# What makes a binder better against a DUF1659 domain protein? A walk through the mutations

The target is a DUF1659 domain-containing protein from Clostridia, and the sequence may be one domain of it. The binder is a 91-residue minibinder built mainly from three helices.

Target sequence: MAVANKNSTKLALVLVTGSKEGKATTKTMTLSKIKPSAEDDKIFATAKAIESLLRYPVSSIEKNDNYSLTDM

Starting binder: EEEEEELEEEAKELWKEMRKDFRKEMEDAKNPAKAFLKILRKNSKRIGRIIRAEDSASLSSSINAPLAKLIAKIRILKNAKDLFEDEEEED

Folding the sequences together gives this model.
């Protein structure tokens, strides 16, 4: 029987750096090693606070979870 | 009132310095989380002073809403350190 274990969480901020041919150009800033137990509300608030310090606006705030599968 | 003006000036200066550091050190960093935490550590004493000063001022009525919002952002950043796995750079 397999069990999924959440190993890591990353916060990704997708920054809008400009536009090209009518499409937004983007760059992704990824903050690794977020505690898997971190609350989504606090992660989001942190991302919004970081956005206010950056040169570029954030078009997407993403949480990336990685899981390992093991046998119980 | 004069204490509130001094707090506001200190908070604005800290925010300005952090904005400069974030744009220089974090936006293009290979490891943005490490840069983020480094900037917070660099400013930890100033952040602590601002938070303690606001707590002492008892801004219960939110007389200066822009200042309260700015300090709330600073507090969010300080507390964000707790979201990261305990990655002490003891190397």
């Amino acid at each position: 029987m397999a069990v999924a274990n959440k190993n890591s969480t990353k916060l990704a901020l997708v920054l809008v750096t400009g536009s090209k041919e009518g499409k937004a150009t983007t760059k992704t800033m990824t903050l690794s090693k977020i505690k898997p137990s971190a609350e989504d509300d606090k992660i989001f608030a942190t991302a919004k606070a970081i956005e206010s310090l950056l040169r570029y606006p954030v078009s997407s705030i993403e949480k990336n979870d990685n899981y390992s599968l093991t046998d119980m | 009132e004069e204490e509130e003006e001094e707090l506001e000036e200190e908070a604005k200066e800290l925010w300005k310095e952090m904005r400069k550091d974030f744009r220089k050190e974090m936006e293009d960093a290979k490891n943005p989380a490490k840069a983020f935490l480094k900037i917070l550590r660099k400013n930890s004493k100033r952040i602590g002073r601002i938070i303690r000063a606001e707590d002492s001022a008892s801004l219960s009525s939110s007389i200066n809403a822009p200042l309260a919002k700015l300090i709330a952002k600073i507090r969010i950043l300080k507390n964000a350190k707790d979201l990261f796995e305990d990655e002490e750079e003891e190397d």

The site on the target combines a strand (Lys27 to Leu31, with Leu15 nearby), the loop after it (Ser32 to Ala38), a helix running from Lys42 to Leu53, and the stretch from Leu54 to Tyr56. It is greasy in the middle, with Met29, Leu31, Ile50 and Leu53, and has basic residues around it: Lys27, Lys33, Lys35, Lys42 and Arg55.

In the starting model, binder helix 1 lies along the target's helix and the Leu54 to Tyr56 stretch, helix 2 covers the strand, and helix 3 and the tail after it run along the helix and the loop. Everything below, structures and outcomes alike, is a plausible computed prediction that nobody has verified by measurement.

Each trial mutates the best design so far, and its mutations are kept only if the prediction improves.

## 1. Glu27Met, Phe36Tyr, Phe84Glu

Binder Glu27, on helix 1, forms a salt bridge with target Arg55, and its backbone hydrogen-bonds to target Lys27. Phe36, on helix 2, packs against target Leu31 and Ile50. Phe84, just after helix 3, covers target Leu31 and Ile34.

Engagement of the target by the Glu27Met, Phe36Tyr, Phe84Glu variant is predicted to wane sharply, so the starting design stays the best so far. The model finds no reliable placement for this variant, so there are no new contacts to read. One likely contributor is Phe84Glu, which puts a charge where an aromatic ring met greasy target residues, but the three mutations can't be separated.

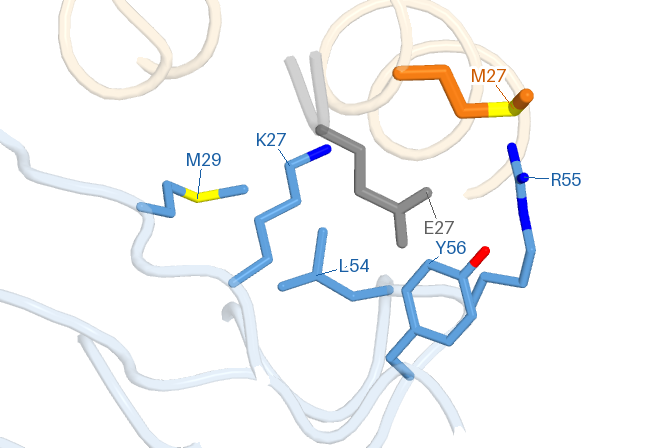
Glu27Met laid onto the earlier design's pose, with the old side chain in gray, the new one in orange, and target Lys27, Met29, Leu54, Arg55 and Tyr56 in blue. Here and below, any dashes link polar atoms that lie close in one sampled model; a bond that most other predictions lack is treated as absent in the text.

## 2. Glu27Leu, Leu83Arg, Glu85Ala

Glu27 has the role described above. Binder Leu83, near the end of helix 3, packs on target Lys42 and Ile43, while its backbone pairs with that of target Lys35. Glu85, in the tail, lies against target Lys33 and Lys35 and pairs with Lys33 through its backbone.

Computed for Glu27Leu, Leu83Arg, Glu85Ala: much weaker binding to the target. The best design so far is unchanged. Both backbone pairings survive, but Ala85 loses its side-chain packing, Leu27 has no salt bridge, and Arg83 sits close to target Lys42. Placing two positive charges together there probably hurts, though the drop belongs to the whole set.

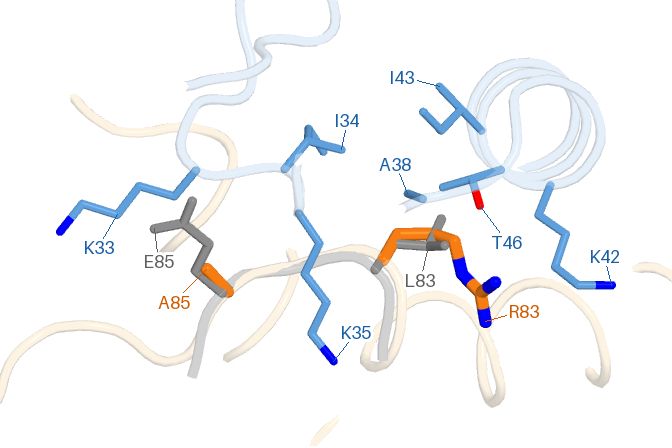
Leu83Arg and Glu85Ala beside target Lys33, Ile34, Lys35, Ala38, Lys42, Ile43 and Thr46.

## 3. Ala80Val, Leu83Asp, Phe84Tyr

Binder Ala80, on helix 3, is a small residue resting on target Thr46. Leu83 and Phe84 are the greasy contacts already met, on target Lys42 and Ile43 and on target Leu31 and Ile34.

This variant's entry reads: Ala80Val, Leu83Asp, Phe84Tyr, predicted to be strongly destabilizing for binding. The mutations are dropped. Again the model settles on no dependable pose. An acid at 83 could in principle suit target Lys42, but it gives up the greasy surface that faced Ile43, which may matter more. Nothing here isolates that effect.

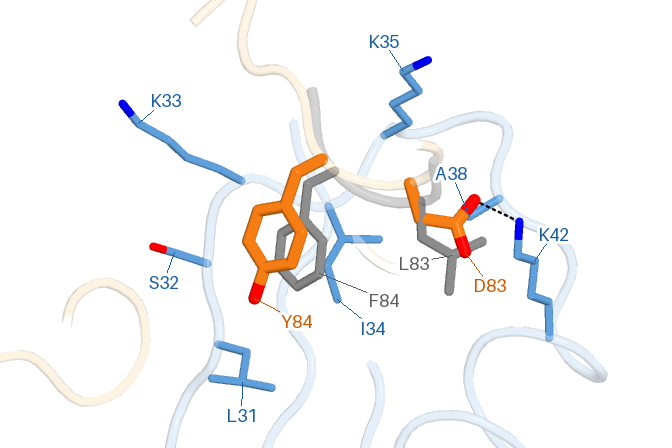
Leu83Asp and Phe84Tyr near target Leu31, Ser32, Lys33, Ile34, Lys35, Ala38 and Lys42.

## 4. Trp15Ile, Ile76Phe

Binder Trp15, on helix 1, packs on target Ser52 and Leu53. Ile76, on helix 3, packs on target Ala45.

Engagement of the target by the Trp15Ile, Ile76Phe variant is expected to wane, and by a large margin, so the best design so far holds. Ile15 still reaches Leu53 but loses Ser52, while Phe76 keeps Ala45. Binder Arg23 also gives up its hydrogen bonds to the backbone of target Leu53 and Leu54 and ends up close to Arg55, another positive charge. The smaller side chain at 15 probably covers less of the target, but Ile76Phe could share the blame.

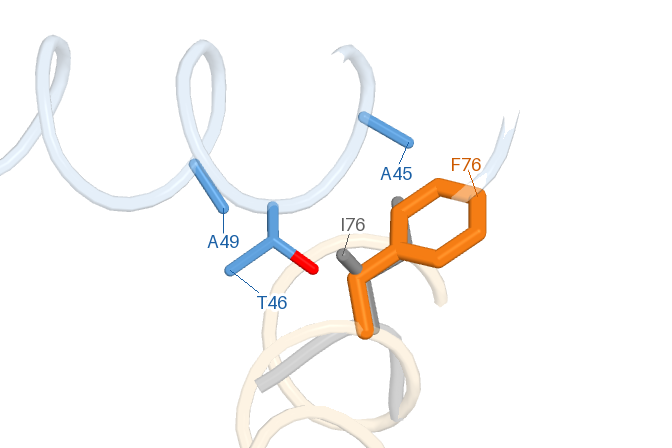
Ile76Phe against target Ala45, Thr46 and Ala49.

## 5. Leu83Ala, Glu85Thr

This pair returns to Leu83, on target Lys42 and Ile43, and Glu85, against target Lys33 and Lys35.

Computed for Leu83Ala, Glu85Thr: weaker predicted binding to the target, a plain loss. Neither mutation is carried forward. Both residues keep their backbone pairing with the target loop, but Ala83 no longer packs on Lys42 or Ile43, and Thr85 touches only Lys35. Alanine is probably too small to fill leucine's place, and the lost acid near two lysines may add to the loss.

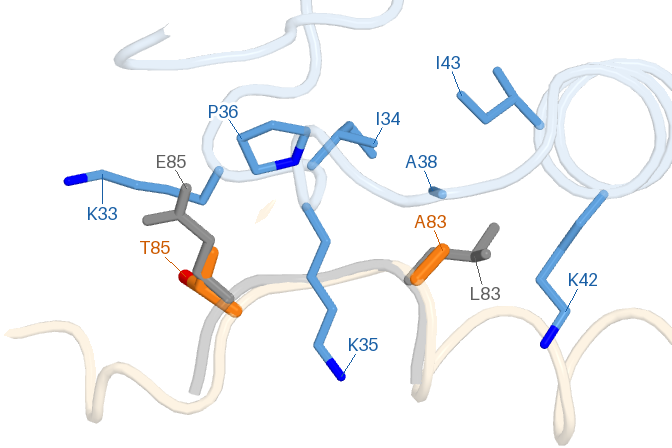
Leu83Ala and Glu85Thr by target Lys33, Ile34, Lys35, Pro36, Ala38, Lys42 and Ile43.

## 6. Asp28Pro, Ala33Arg

Binder Asp28, in the loop after helix 1, forms a salt bridge with target Lys27. Ala33, on helix 2, makes a small contact with target Leu31.

The entry for the Asp28Pro, Ala33Arg variant carries a predicted verdict of stabilizing for binding. Both mutations are kept, and this becomes the best design so far. Pro28 loses the salt bridge and now sits at the margin of Lys27. Arg33 still packs on Leu31, adds target Lys33, and hydrogen-bonds to both the side chain and the backbone of target Ser32. The longer, polar side chain probably outweighs the lost salt bridge, although the two were never tested apart.

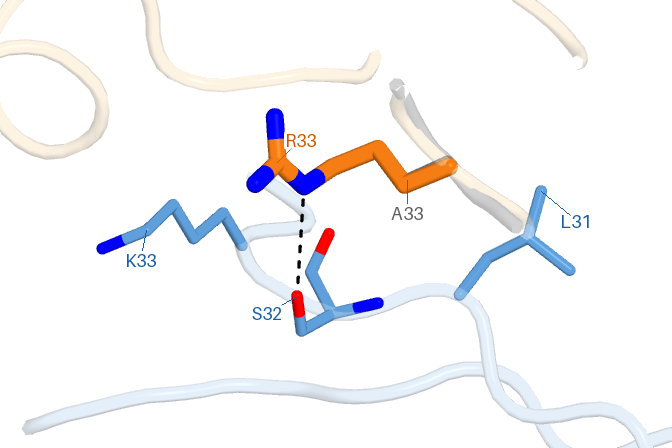
Ala33Arg with target Leu31, Ser32 and Lys33.

## 7. Asp82Gln, Leu83Met, Glu89Ala

Binder Asp82, on helix 3, hydrogen-bonds to target Lys35 through its backbone. Leu83 packs on target Lys42 and Ile43, and Glu89, in the tail, has no steady contact.

Engagement of the target by the Asp82Gln, Leu83Met, Glu89Ala variant is predicted to persist about unchanged, so the best design so far stays as it was. The backbone bonds at 82 and 83 remain. Met83 keeps Ile43 and exchanges Lys42 for Thr46. Methionine is also large and greasy, which probably explains why it can stand in for leucine.

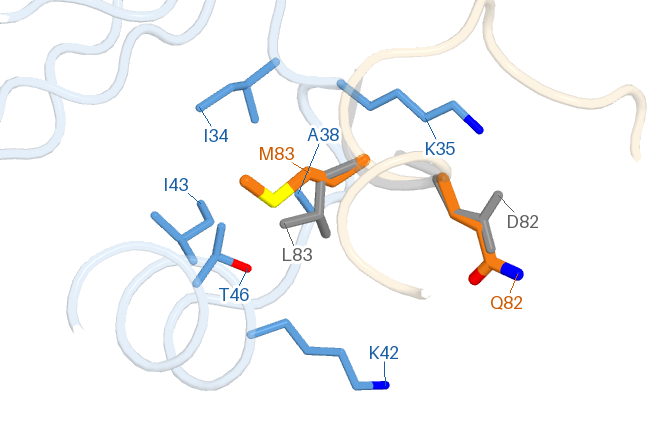
Leu83Met and Asp82Gln near target Ile34, Lys35, Ala38, Lys42, Ile43 and Thr46.

## 8. Arg23Asn, Met26Leu, Asn43His

Binder Arg23, on helix 1, hydrogen-bonds to the backbone of target Leu53 and Leu54 and packs on Leu54 and Arg55. Met26, one turn on, packs on target Met29, Leu31 and Ile50. Asn43, on helix 2, has no steady contact.

Computed for Arg23Asn, Met26Leu, Asn43His: predicted tighter binding to the target. All three mutations are carried forward in the new best design so far. Asn23 bonds to the backbone of Leu53 and Arg55 and still packs on Leu54 and Arg55. Leu26 keeps only Met29, and His43 touches nothing. Elsewhere, binder Arg19 gains a hydrogen bond to the backbone of Ser52, and Glu27 adds a salt bridge with Lys27. A neutral side chain beside positively charged Arg55 is a likely benefit, but the credit belongs to the set.

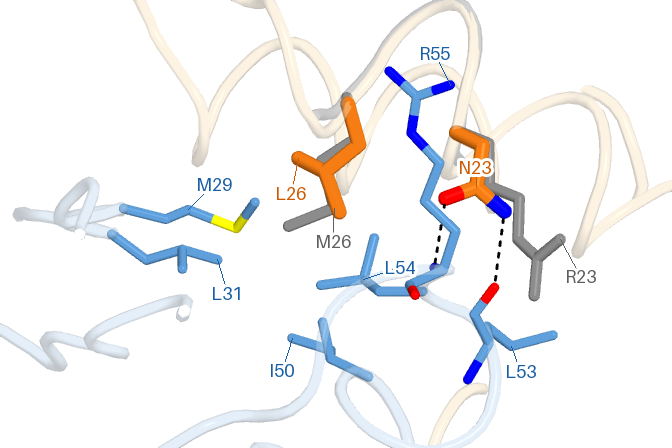
Arg23Asn and Met26Leu beside target Met29, Leu31, Ile50, Leu53, Leu54 and Arg55.

## 9. Leu26Ile, Glu27Met

Leu26 packs on target Met29. Glu27 now has salt bridges with both Lys27 and Arg55 of the target, packs on Tyr56, and keeps its backbone bond to Lys27.

For the variant Leu26Ile, Glu27Met, the predicted verdict is destabilizing for binding, a plain loss, and the best design so far stands. Ile26 still packs on Met29. Met27 keeps Tyr56 and the backbone bond and picks up target Leu15, but both salt bridges are gone. The contacts don't settle whether that loss, or the change at 26, is what counts.

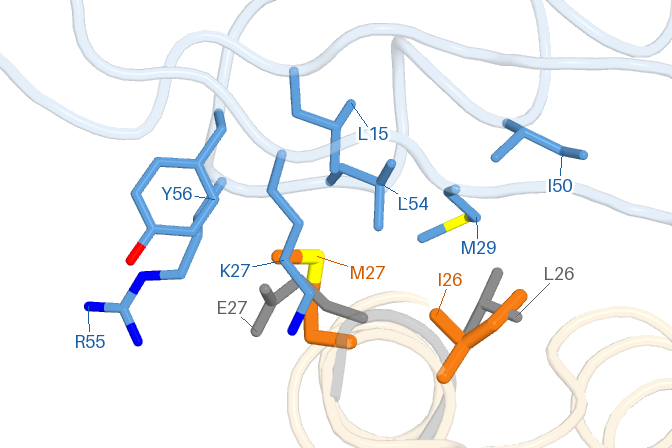
Glu27Met and Leu26Ile around target Leu15, Lys27, Met29, Ile50, Leu54, Arg55 and Tyr56.

## 10. Lys73Asn, Asp82Ala

Binder Lys73, on helix 3, only grazes target Ala49 and Ser52. Asp82 holds target Lys35 through its backbone.

Engagement of the target by the Lys73Asn, Asp82Ala variant is modelled as persisting essentially unchanged, and the mutations are not adopted. Asn73 grazes the same two residues, and Ala82 keeps the bond to Lys35. That makes sense, since the bond never relied on the aspartate side chain.

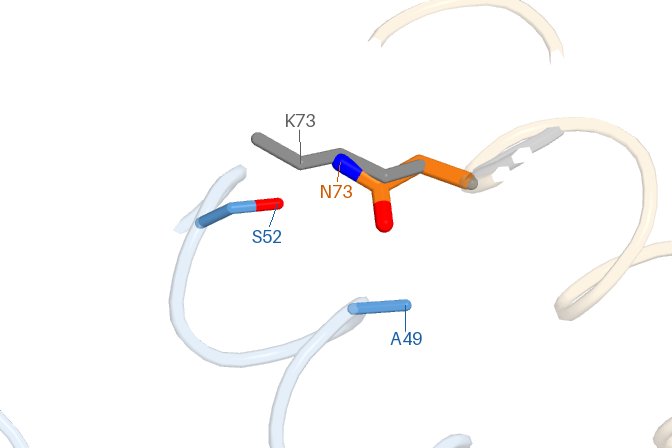
Lys73Asn near target Ala49 and Ser52.

## 11. Glu27Leu, Lys73Asn, Asp86Pro

Glu27 again brings its two salt bridges, Lys73 its marginal contact, and Asp86, in the tail, no steady contact.

Computed for Glu27Leu, Lys73Asn, Asp86Pro: predicted binding about unaltered. The best design so far is retained. Leu27 loses the salt bridges but packs on target Arg55 and Tyr56 and keeps the backbone bond to Lys27. Binder Phe22 also regains target Leu54. Greasy packing may make up for the lost charges here, so losing the salt bridges is not necessarily costly by itself.

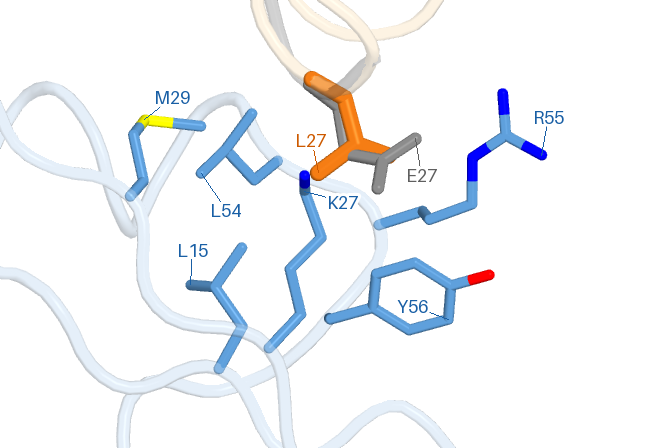
Glu27Leu with target Leu15, Lys27, Met29, Leu54, Arg55 and Tyr56.

## 12. Asp82Ala, Glu88Pro

Asp82 makes its backbone bond to target Lys35, and Glu88, in the tail, has no steady contact.

The entry for Asp82Ala, Glu88Pro gets a predicted verdict of neutral for binding, and the best design so far is kept. Ala82 retains the bond, and Pro88 is as detached as the glutamate was. With no contact altered, little change is expected.

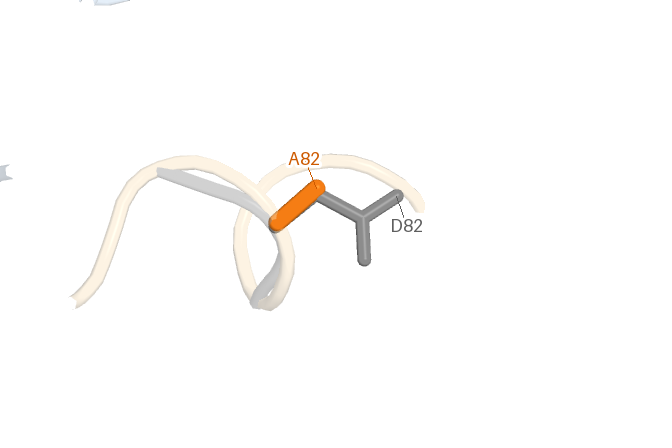
Asp82Ala, where no target residue is close enough to be drawn.

## 13. Asn64Asp, Lys81Ile, Asp82Ala

Asn64, in the loop before helix 3, and Lys81, on helix 3, both lack steady target contacts. Asp82 is as before.

Engagement of the target by the Asn64Asp, Lys81Ile, Asp82Ala variant is predicted to hold at about the same level, and nothing is carried forward. Asp64 and Ile81 still touch nothing, and Ala82 keeps its bond to target Lys35. Binder Arg33 also moves out of close range of target Lys33, with no visible gain in the prediction.

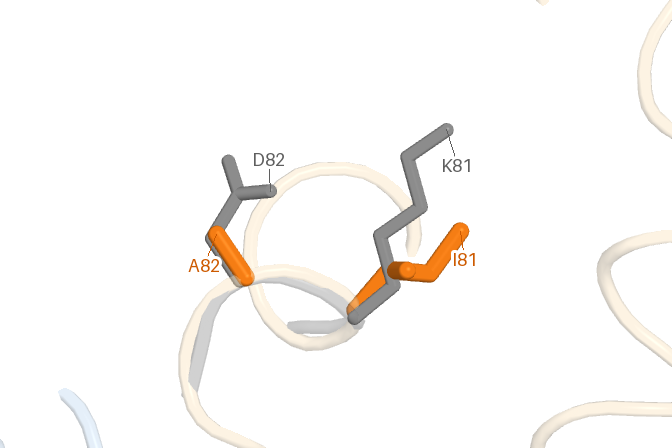
Asp82Ala and Lys81Ile, with no target residue close enough to be drawn.

## 14. Ala65Lys, Lys81Ile, Glu89Asp

Ala65 and Lys81, on helix 3, and Glu89, in the tail, all lack steady contacts with the target.

Computed for Ala65Lys, Lys81Ile, Glu89Asp: about the same predicted binding to the target. The best design so far remains. The new residues make no steady contact either, so these positions probably lie outside the working interface.

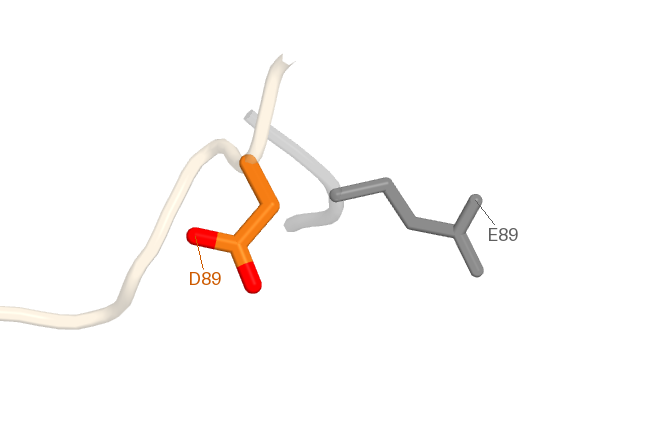
Glu89Asp, with no target residue near enough to be drawn.

## 15. Arg19Pro, Phe84Tyr

Binder Arg19, on helix 1, hydrogen-bonds to the backbone of target Ser52 and packs on Leu53. Phe84 packs on target Leu31 and Ile34.

For Arg19Pro, Phe84Tyr, the predicted verdict is strongly destabilizing for binding, so both are discarded. Pro19 still packs on Leu53 but loses the bond to Ser52, as it has no polar side chain to make it. Tyr84 keeps Leu31 and Ile34 and even adds target Lys33. The contacts point more toward position 19, but don't prove it.

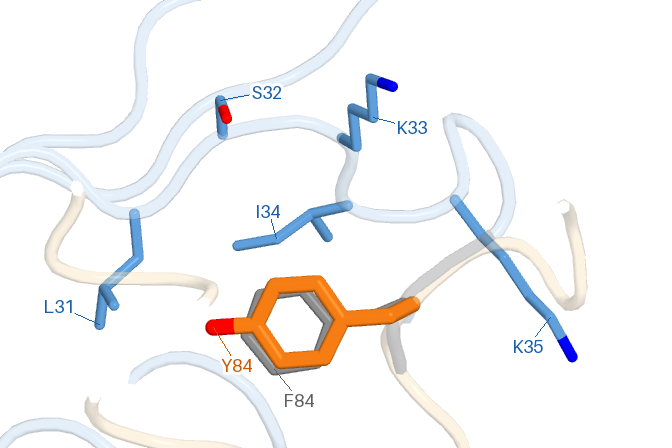
Phe84Tyr by target Leu31, Ser32, Lys33, Ile34 and Lys35.

## 16. Lys38Arg, Asp55Lys, Lys73Asn

Lys38 and Asp55, on helix 2, have no steady target contact, and Lys73 grazes target Ala49 and Ser52.

Engagement of the target by the Lys38Arg, Asp55Lys, Lys73Asn variant is predicted to persist about unchanged, and the best design so far is left alone. Arg38 and Lys55 stay clear of the target, and Asn73 grazes the same pair. Even the charge reversal at 55 seems to matter little, probably because it is away from the interface.

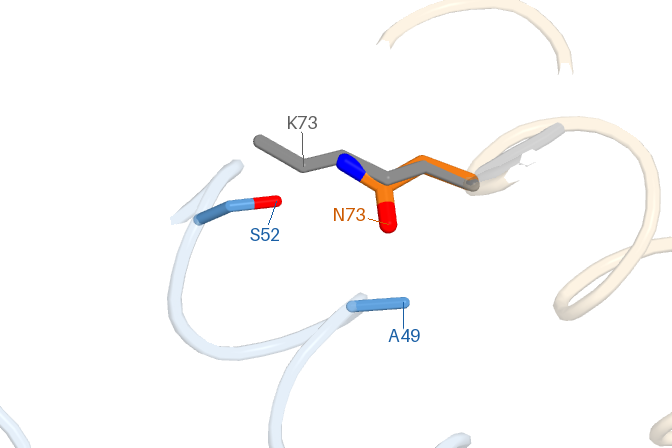
Lys73Asn beside target Ala49 and Ser52.

## Where the design ends up

The overall best is the design from trial 8, which carries Arg23Asn, Met26Leu, Asp28Pro, Ala33Arg and Asn43His. It is predicted to bind better than the start.

Final binder: EEEEEELEEEAKELWKEMRKDFNKELEPAKNPRKAFLKILRKHSKRIGRIIRAEDSASLSSSINAPLAKLIAKIRILKNAKDLFEDEEEED

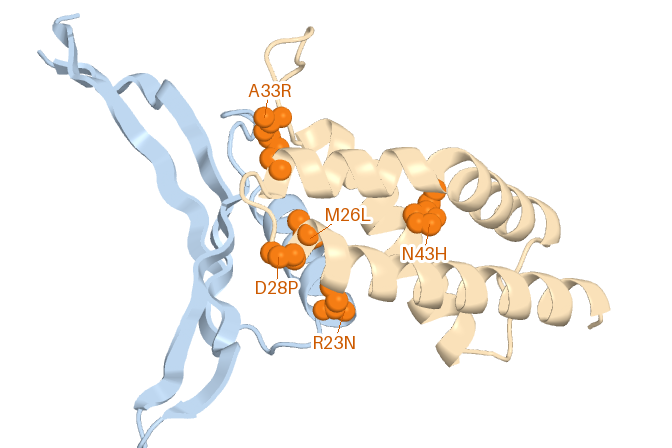
The whole final complex, with the target in pale blue, the binder in pale orange, and the side chains that differ from the start as orange spheres.

## What this target wants from a binder

The predictions favor a greasy core. Binder Trp15, Phe22, Leu26, Pro32, Phe36, Ile76 and Leu77 cover the target's strand and helix. Position 83 calls for a large greasy side chain: leucine and methionine both serve, while alanine, arginine and aspartate appear only in losing combinations. Phe84 is best left alone, since its replacements also appear only in losing sets, though never by themselves.

Around that core, polar groups should match the target's edge. Arg33 reaching Ser32, Asn23 bonding to the backbone near Arg55, and Arg19 bonding to the backbone of Ser52 all belong to the best design. Glu85 suits Lys33 and Lys35. Glu27 suits Lys27 and Arg55, though leucine there is tolerated in one context.

Avoid adding positive charge next to Lys42, and be wary of shrinking Leu83 or Trp15. Asp82 contributes through its backbone, so its side chain looks free to change. So do positions such as 73, 81 and 89, where mutations leave the predicted binding about the same and which are better used for other goals.